# Reading a Charged and Greasy Helical Surface: A Minibinder Against Chorismate Mutase

The site poses a mixed chemical problem. Aromatic and aliphatic side chains, which prefer to be buried away from water, lie among acidic and basic ones, which give up water only at a cost. A binder has to deal with both kinds of surface at once, using side chains carried on its helices.

The target is chorismate mutase from Alphaproteobacteria, an enzyme that converts chorismate to prephenate on the route to phenylalanine and tyrosine. All structures and outcomes here are computed; none has been measured in the laboratory.

Target sequence: MSNVAKNCDTIGQVRAEIDRMDDLILPLMAERAGYVAQAPKFKKIIDDVVVPVRIDEIAHRMRAEAEQYGMNGGLAENIWRALIAEHIKFEQGVFRKMYDGDKNREKDT

Starting binder, a 73-residue minibinder: SLEELEEEEEEILAGIRFVDEQIRIVEDKLAAAEADPESSPAVIANKKSTLDFLYDWRDSLRRRLKKVREKLQ

In silico complex, binder last:
């Protein structure tokens, strides 16, 4: 299990390892966003995009689970709350497009 | 065609009506959340953000409606 950061001797090595990690994370985030985009088809009103109980459940779980990986729980919670906030904006856009039934209309905006 | 423009006008009007109802729902919920001392700042902020999204959507529909009506004249 190699979830512990390597010891780096230069800032250049630190940046290279962060870049490598970002390359691994990005595809996972893209897949997650794909599932978020499927949620609007199960919702009748736009206010259903924001589910406070679910947001808290995810954020609290990330906080609790982060410590086993040596990650500060508060950091994890803050990151996931920010991620969810961006995904709410994204999901609202998907909801609007689905309601309009017009993925190809130029004048939506 | 004229028929296509008339259909688009009706779709836009239905959309404005739908968005107006969504605005009413969220405005009522925002007022209730602001009156509730147990409401979190995050809940209030999320409803305000949702209203901003809805106002922008309605403005877009109103601009489209104006253009369609100009073509129908």
């Amino acid at each position: 299990m190699s979830n512990v950061a390597k010891n780096c001797d230069t800032i250049g090595q630190v940046r290279a390892e962060i870049d490598r990690m970002d390359d691994l994370i990005l595809p996972l985030m893209a897949e997650r966003a794909g599932y978020v985009a499927q949620a609007p088809k199960f919702k009748k009103i736009i206010d259903d995009v924001v589910v406070p109980v679910r947001i808290d459940e995810i954020a609290h779980r990330m906080r609790a689970e982060a410590e086993q990986y040596g990650m500060n729980g508060g950091l994890a919670e803050n990151i996931w709350r920010a991620l969810i906030a961006e995904h709410i904006k994204f999901e609202q856009g998907v909801f609007r497009k689905m309601y309009d039934g017009d993925k190809n209309r130029e004048k939506d905006t | 065609s004229l028929e296509e423009l008339e259909e688009e006008e009706e779709e836009i009007l239905a959309g404005i009506r739908f968005v107006d109802e969504q605005i009413r729902i969220v405005e009522d919920k925002l007022a209730a959340a602001e009156a509730d001392p147990e409401s979190s700042p995050a809940v209030i902020a999320n409803k305000k953000s949702t209203l901003d999204f809805l106002y922008d959507w309605r403005d877009s529909l109103r601009r489209r409606l104006k253009k369609v009506r100009e073509k129908l004249q």

## The starting interface

Two binder helices meet the target. From helix 1, Phe18 lies against the target's Phe95 and Tyr99, Gln22 hydrogen-bonds to the backbone of target Ile46, and Lys29 forms a salt bridge with target Asp47. From helix 2, Phe53 covers target Ile46, Gln92, Gly93 and Arg96, while Trp57 rests on target Phe95, Arg96 and Tyr99. Around them, binder Lys47 pairs with target Asp47, Asp56 with target Arg96, and Arg64 with target Asp108. This design is the first incumbent, and each variant below is compared with the incumbent of its moment.

## The aromatic contacts of helices 1 and 2

The first variant carries two substitutions, phenylalanine 18 to glutamate and phenylalanine 53 to histidine. Predicted binding is strongly reduced, and the incumbent stays. In the incumbent both phenylalanines cover largely nonpolar or aromatic target surface; in the variant neither new side chain has a reliable modelled position. A charged and a polar group probably suit those places poorly, but the pair cannot be separated.

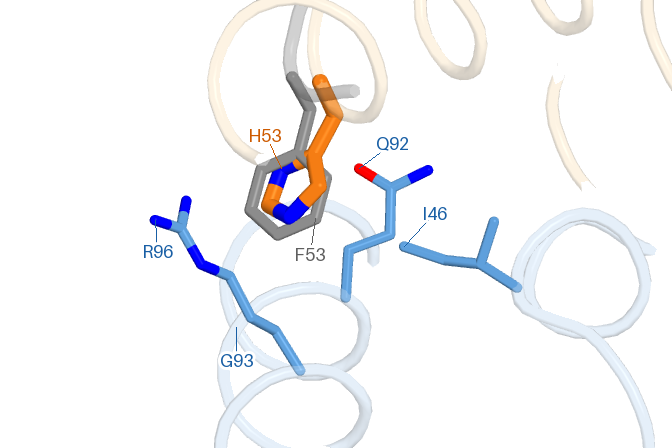
Phenylalanine 53 to histidine, with target Ile46, Gln92, Gly93 and Arg96; the old side chain is gray, the new one orange and the target's residues blue. Throughout, dashed lines are the polar contacts of just the one model drawn; the description keeps to bonds found in a majority of the models.

The next variant combines phenylalanine 18 to glutamine with glutamine 22 to valine. This pair is computed to be highly unfavorable, so neither change is kept. Phe18 had faced target Phe95 and Tyr99, and Gln22 had touched target Ile45 and bonded to the backbone of Ile46. The model does not place the variant dependably. One plausible reading is a mismatch at both positions: a polar group where an aromatic one sat, and a nonpolar group where a hydrogen bond was made.

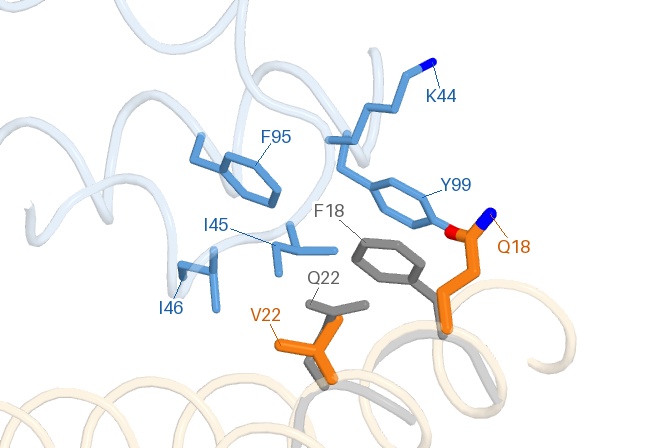
Phenylalanine 18 to glutamine and glutamine 22 to valine, laid onto the earlier design's pose, with target Lys44, Ile45, Ile46, Phe95 and Tyr99.

Now a single substitution: tryptophan 57 to asparagine. Computed binding goes down by a large margin, and the incumbent is retained. Trp57 spreads over target Phe95, Arg96 and Tyr99, whereas Asn57 has no settled placement. Asparagine is small and polar, so it likely cannot replace that broad aromatic contact. With only one residue changed, the loss belongs to this position.

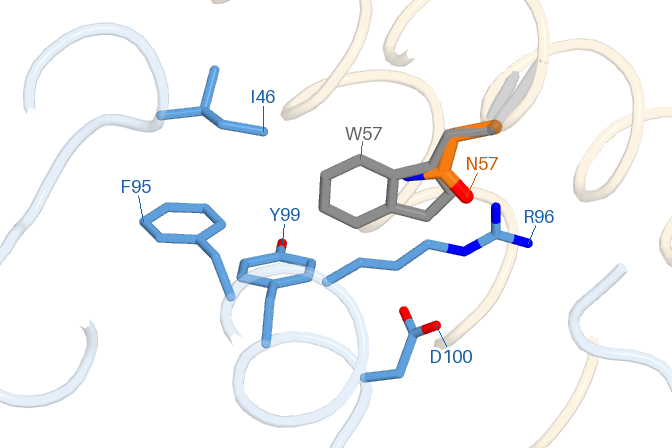
Tryptophan 57 to asparagine, laid onto the earlier design's pose, with target Ile46, Phe95, Arg96, Tyr99 and Asp100.

Tryptophan 57 to tyrosine is then tried alongside arginine 64 to leucine. The pair is predicted to bind far less well than the incumbent, which remains in place. Tyrosine keeps an aromatic ring, though a smaller one; leucine gives up the charge that paired with target Asp108. No dependable pose shows what replaces the old contacts, and the test does not say which change matters more.

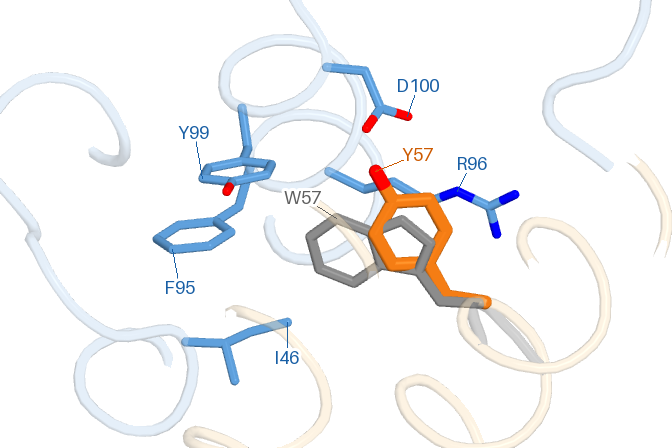
Tryptophan 57 to tyrosine, laid onto the earlier design's pose, with target Ile46, Phe95, Arg96, Tyr99 and Asp100.

## Polar and charged positions along helix 2

Here threonine 50 becomes isoleucine and serine 60 becomes tyrosine. Predicted binding is greatly reduced, and both residues revert. Thr50 had hydrogen-bonded to target Gln92, and Ser60 to target Arg96. Isoleucine cannot make such a bond with its side chain. Tyrosine still could, but it is much bulkier than serine. The modelled pose is too uncertain to show which of these counts.

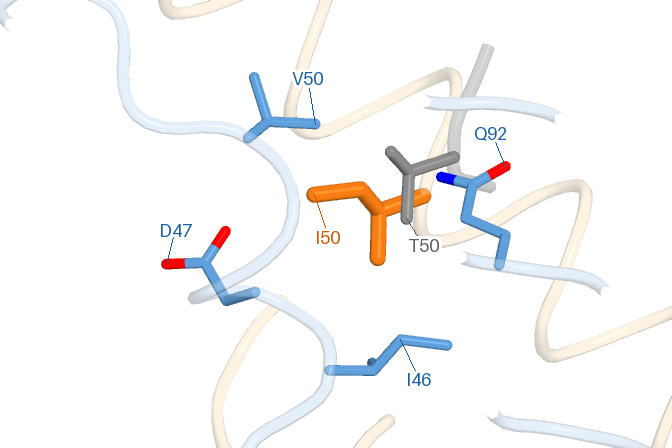
Threonine 50 to isoleucine, with target Ile46, Asp47, Val50 and Gln92.

The following variant has one substitution, arginine 64 to alanine. Predicted binding is essentially unchanged, and the incumbent is kept. Arg64 loses its salt bridge with target Asp108, and Ala64 makes no lasting contact of its own. In this version of the interface, that bridge seems to contribute little overall.

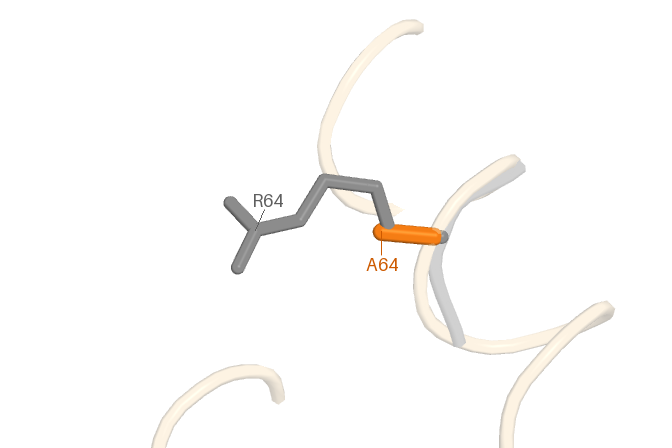
Arginine 64 to alanine, with the old binder laid onto the new pose and no target residue close enough to be drawn.

Phenylalanine 53 to leucine comes next, together with tryptophan 57 to lysine. The combination is computed to be strongly unfavorable and is not carried forward. Before, Phe53 and Trp57 covered neighboring stretches of the target, both touching Arg96. Lysine would bring a positive charge near that arginine and remove an aromatic surface, a likely handicap. Leucine is at least still nonpolar, but its own effect is hidden here.

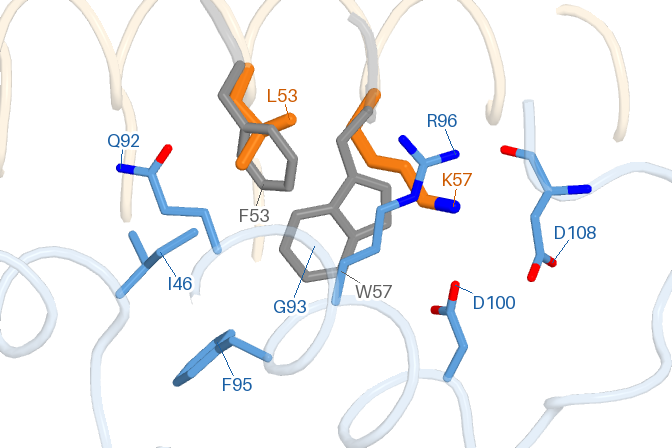
Tryptophan 57 to lysine and phenylalanine 53 to leucine, laid onto the earlier design's pose, with target Ile46, Gln92, Gly93, Phe95, Arg96, Asp100 and Asp108.

## Phenylalanine 18 and leucine 54

Phenylalanine 18 to glutamine returns, now paired with leucine 54 to lysine. Computed binding drops sharply, leaving the incumbent in place. Leu54 had made a nonpolar contact with target Ile46, while Phe18 had met Phe95 and Tyr99. Both replacements are polar, which probably fits these greasy neighbors badly, though the model offers no firm new contacts.

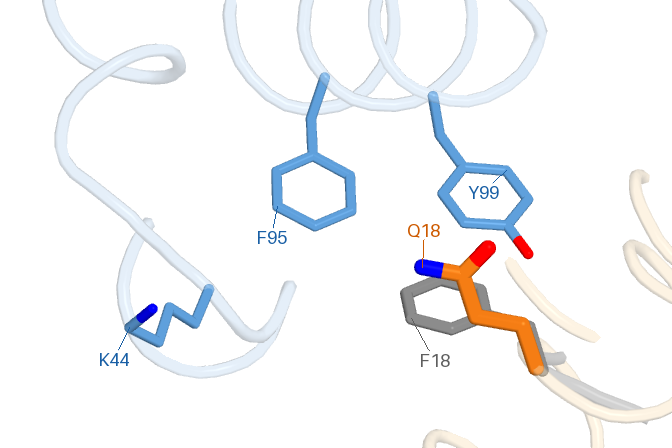
Phenylalanine 18 to glutamine, laid onto the earlier design's pose, with target Lys44, Phe95 and Tyr99.

A related variant uses phenylalanine 18 to serine and leucine 54 to tryptophan. Again, predicted binding is reduced by a wide margin and nothing is adopted. Serine is too small and polar to reproduce the phenylalanine's contact with target Phe95 and Tyr99. Tryptophan is nonpolar, yet far larger than the leucine that met Ile46. Either could contribute, and the uncertain pose does not decide between them.

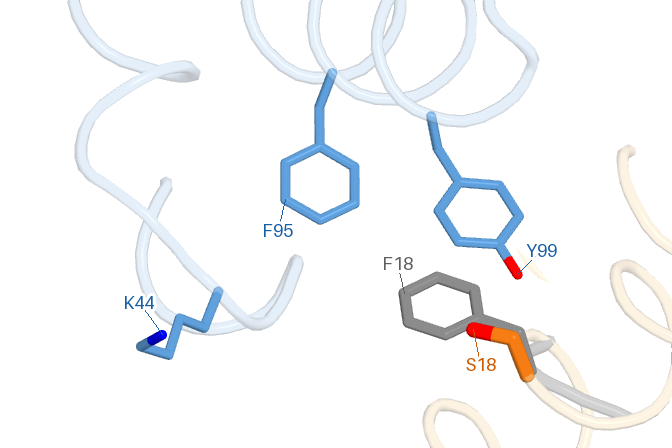
Phenylalanine 18 to serine, laid onto the earlier design's pose, with target Lys44, Phe95 and Tyr99.

## Threonine 50 opposite glutamine 92

Threonine 50 to valine is a substitution made alone. It is computed to be unfavorable, and threonine stays. The hydrogen bond to target Gln92 disappears, while Val50 of the binder gains contact with Val50 of the target. Elsewhere, binder Glu11 comes to rest against target Lys103. Valine is close to threonine in size, so the lost polar link is the likelier cause, apparently not repaid by the new contacts.

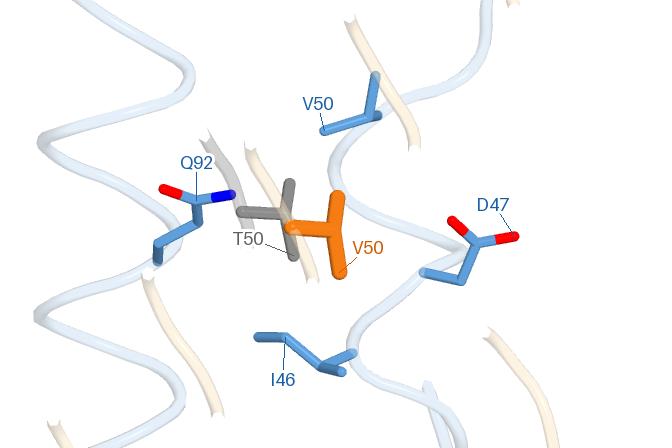
Threonine 50 to valine, with target Ile46, Asp47, Val50 and Gln92.

Another variant joins phenylalanine 18 to valine with threonine 50 to tryptophan. Predicted binding falls heavily, and the incumbent survives. Valine is nonpolar like phenylalanine but smaller and without a ring, so it may cover target Phe95 and Tyr99 too thinly. Tryptophan is much larger than the threonine that bonded to Gln92. No trustworthy pose separates the two effects.

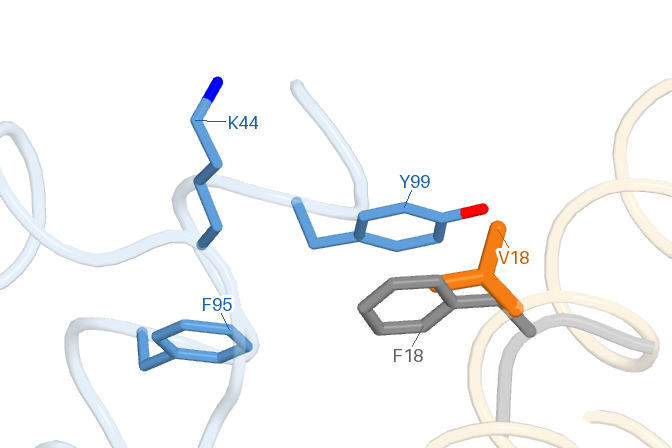
Phenylalanine 18 to valine, laid onto the earlier design's pose, with target Lys44, Phe95 and Tyr99.

## The start of helix 1 and the acidic loop

Glutamate 8 to arginine is tested by itself. Computed binding goes up by a large margin, and this variant becomes the new incumbent, carrying Arg8 forward. Glu8 had no lasting contact with the target. Arg8 forms salt bridges with target Asp102 and Asp108 and also touches Asn104. Nearby, binder Glu11 hydrogen-bonds to the backbone of target Lys103, despite lying close to the like-charged Asp102, and Ile12 now touches Asp102. Val26 gives up its contact with target Asp47. A positive charge facing two acids is the simplest explanation for the gain.

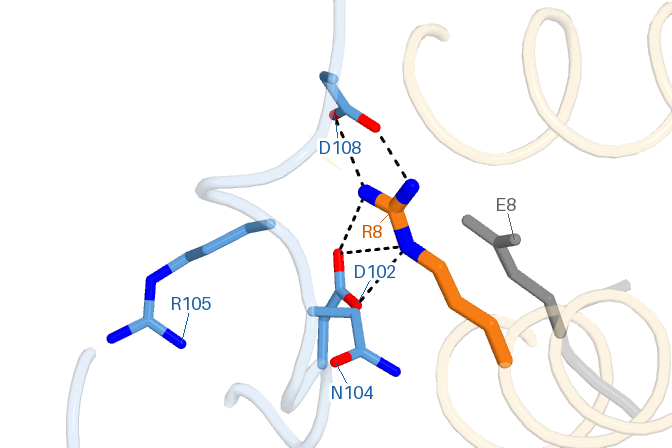
Glutamate 8 to arginine, with target Asp102, Asn104, Arg105 and Asp108.

From this incumbent, arginine 8 is changed to aspartate and phenylalanine 53 to leucine. Predicted binding is strongly reduced, so Arg8 and Phe53 remain. Asp8 has no steady contact, and Glu11 loses its bond to the backbone of target Lys103. Leu53 keeps Gln92 but not Ile46, Gly93 or Arg96, and Ser60 loses its bond to Arg96. An acid facing the target's acids is an expected mismatch, but leucine's share remains unknown.

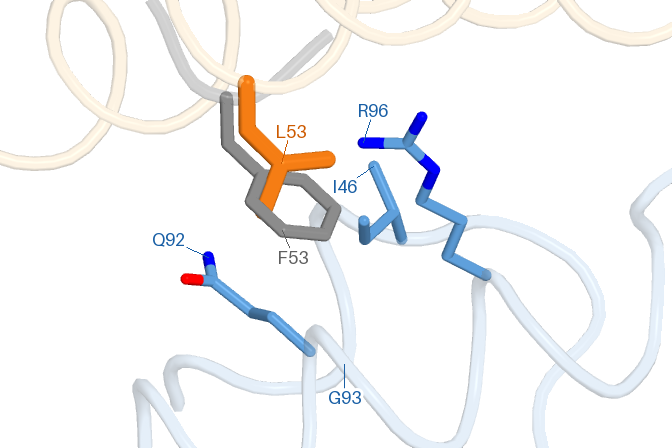
Phenylalanine 53 to leucine, with target Ile46, Gln92, Gly93 and Arg96.

## Helix 2 beside the target's arginines

The same change at 53, phenylalanine to leucine, now appears with serine 60 to aspartate. Predicted binding is improved, and both substitutions enter the new incumbent. Leu53 retains target Ile46 and Gln92 while giving up Gly93 and Arg96. Asp60 replaces a hydrogen bond to Arg96 with salt bridges to Arg96 and Arg105, and binder Arg64 no longer sits close to the like-charged Arg96. The added acid beside two arginines plausibly helps, but the pair shares the credit.

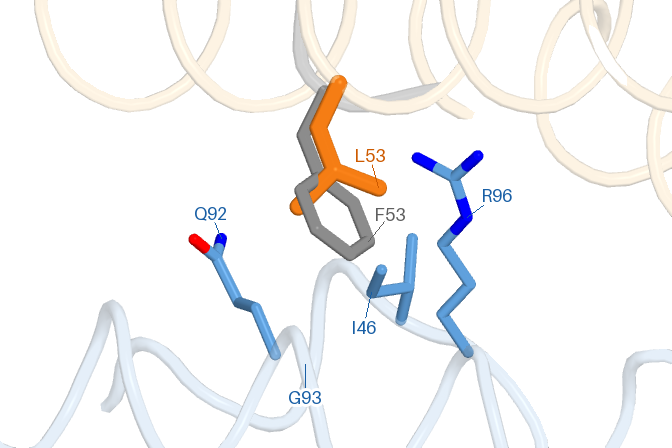
Phenylalanine 53 to leucine, with target Ile46, Gln92, Gly93 and Arg96.

Next, valine 26 becomes leucine and aspartate 60 becomes tyrosine. The result is computed to be highly unfavorable, and both revert. Leu26 rests on target Asp47, which Val26 had hardly reached. Tyr60 bonds to target Asp102 but loses both salt bridges to the arginines, and Glu11 loses its contacts with Lys103. The missing negative charge at 60 is a reasonable suspect, not an isolated cause.

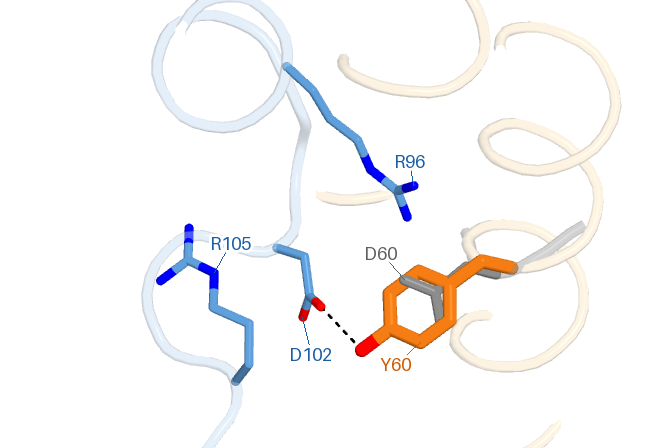
Aspartate 60 to tyrosine, with target Arg96, Asp102 and Arg105.

Phenylalanine 18 to tyrosine is combined with arginine 64 to isoleucine. Computed binding goes down severely, and the incumbent holds. Tyrosine keeps the ring but adds a polar hydroxyl where Phe18 met Phe95 and Tyr99. In this incumbent Arg64 pairs with target Asp100 and Asp102 and lies along Arg105; isoleucine has no charge to offer those acids. Without a confident placement, neither change can be singled out.

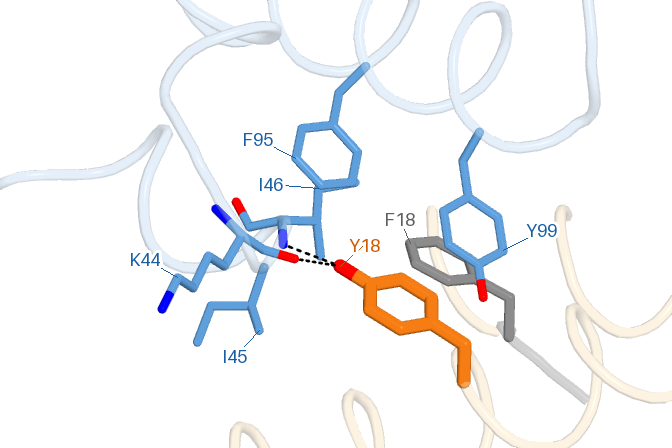
Phenylalanine 18 to tyrosine, with target Lys44, Ile45, Ile46, Phe95 and Tyr99.

## The acidic patch and its nonpolar neighbors

Lysine 47 to glutamate is made alone. Predicted binding is reduced, and lysine is retained. The salt bridge between binder Lys47 and target Asp47 gives way to two negative charges close together. Val26 gains contact with Asp47, evidently not enough to compensate. Repulsion between like charges is the natural inference.

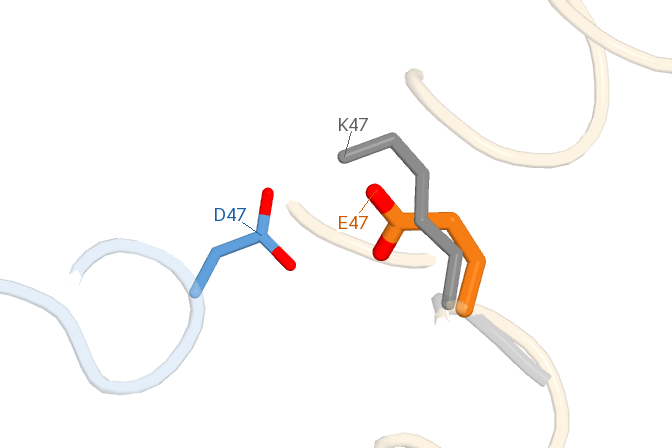
Lysine 47 to glutamate, with target Asp47.

Asparagine 46 to lysine is then joined to arginine 64 to threonine. This variant is predicted to bind much more weakly, and the incumbent is unchanged. Asn46 had touched target Val50, a nonpolar residue that gives lysine's charge no partner. Threonine cannot replace Arg64's charge opposite Asp100 and Asp102. The model is unsure of the new pose, so the division of blame stays open.

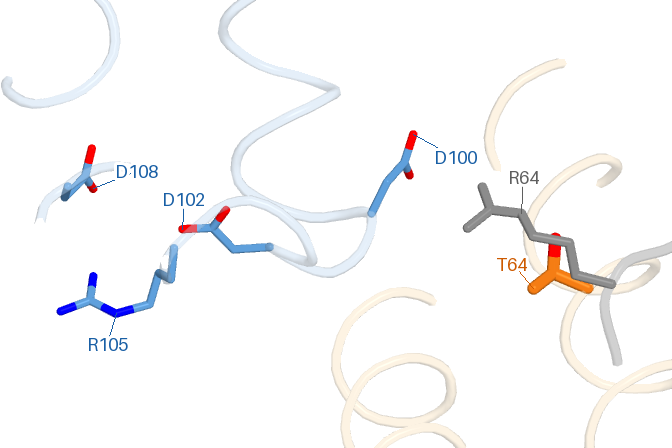
Arginine 64 to threonine, with target Asp100, Asp102, Arg105 and Asp108.

Lysine 29 to arginine and asparagine 46 to tyrosine are introduced together. The pair is computed to be favorable, and both are carried forward. Lys29 had paired with target Asp47; Arg29 pairs with both Asp47 and Asp48 and touches Ile45. Tyr46 keeps the contact with target Val50 and adds Ile88. Binder Val26 and Val43 also regain contact with target Asp47 and Pro52. Wider charge pairing and a larger aromatic surface both fit the gain, but their shares are not resolved.

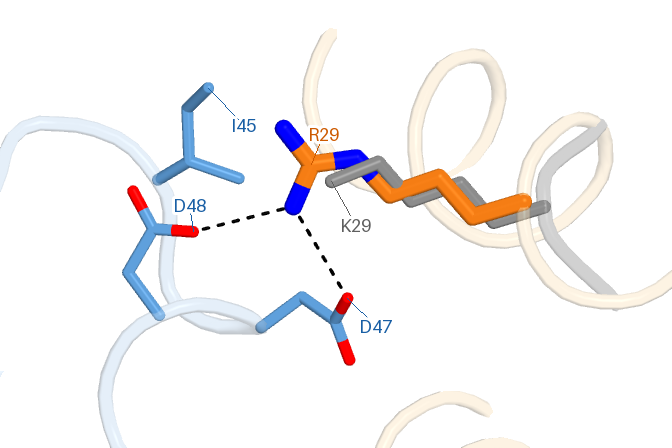
Lysine 29 to arginine, with target Ile45, Asp47 and Asp48.

This last variant is the best design overall, predicted to bind far better than the start. It differs from it by Arg8, Arg29, Tyr46, Leu53 and Asp60.

Final binder: SLEELEEREEEILAGIRFVDEQIRIVEDRLAAAEADPESSPAVIAYKKSTLDLLYDWRDDLRRRLKKVREKLQ

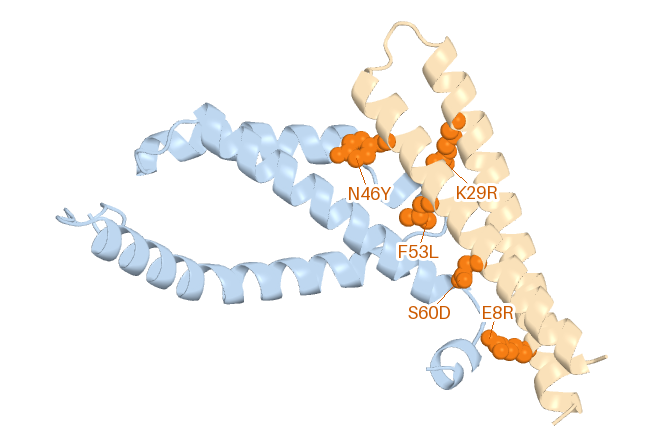
The whole final complex, with the target pale blue, the binder pale orange and the side chains that differ from the start shown as orange spheres.

## What this target wants from a binder

The predictions favor an aromatic center with charges matched around it. Tryptophan at 57 has the firmest support, since asparagine alone costs a great deal; in the final model it covers target Phe95, Arg96, Tyr99 and Asp100. Phenylalanine at 18 also looks important: every replacement tried, whether charged, polar, small or tyrosine, accompanies a large loss, though always with a second change.

Around that center, the predictions favor positive charge toward the target's acids. Arginine at 8, facing Asp102 and Asp108, has the clearest single benefit, and lysine at 47 is preferred to glutamate opposite Asp47. Arginine at 29 is promising but was tested only with tyrosine 46. Arginine 64 is less certain: alanine made no real difference in the starting design, and its later contacts with Asp100 and Asp102 were never tested alone.

Toward target Arg96 and Arg105, an acid at 60 appears suitable, with its credit shared with leucine 53. That leucine is tolerated in the best design, but its own effect is unknown. At 50, threonine is preferred to valine, which points to keeping the polar link with Gln92. At 46, a large aromatic side chain beside Val50 and Ile88 looks better than lysine, again judged only from paired changes.

What to avoid follows from the same pattern: trimming the tryptophan, placing acids opposite the target's aspartates, and trading a working hydrogen bond for a nonpolar contact. These are preferences of the model, and only experiment can show whether any of these designs binds.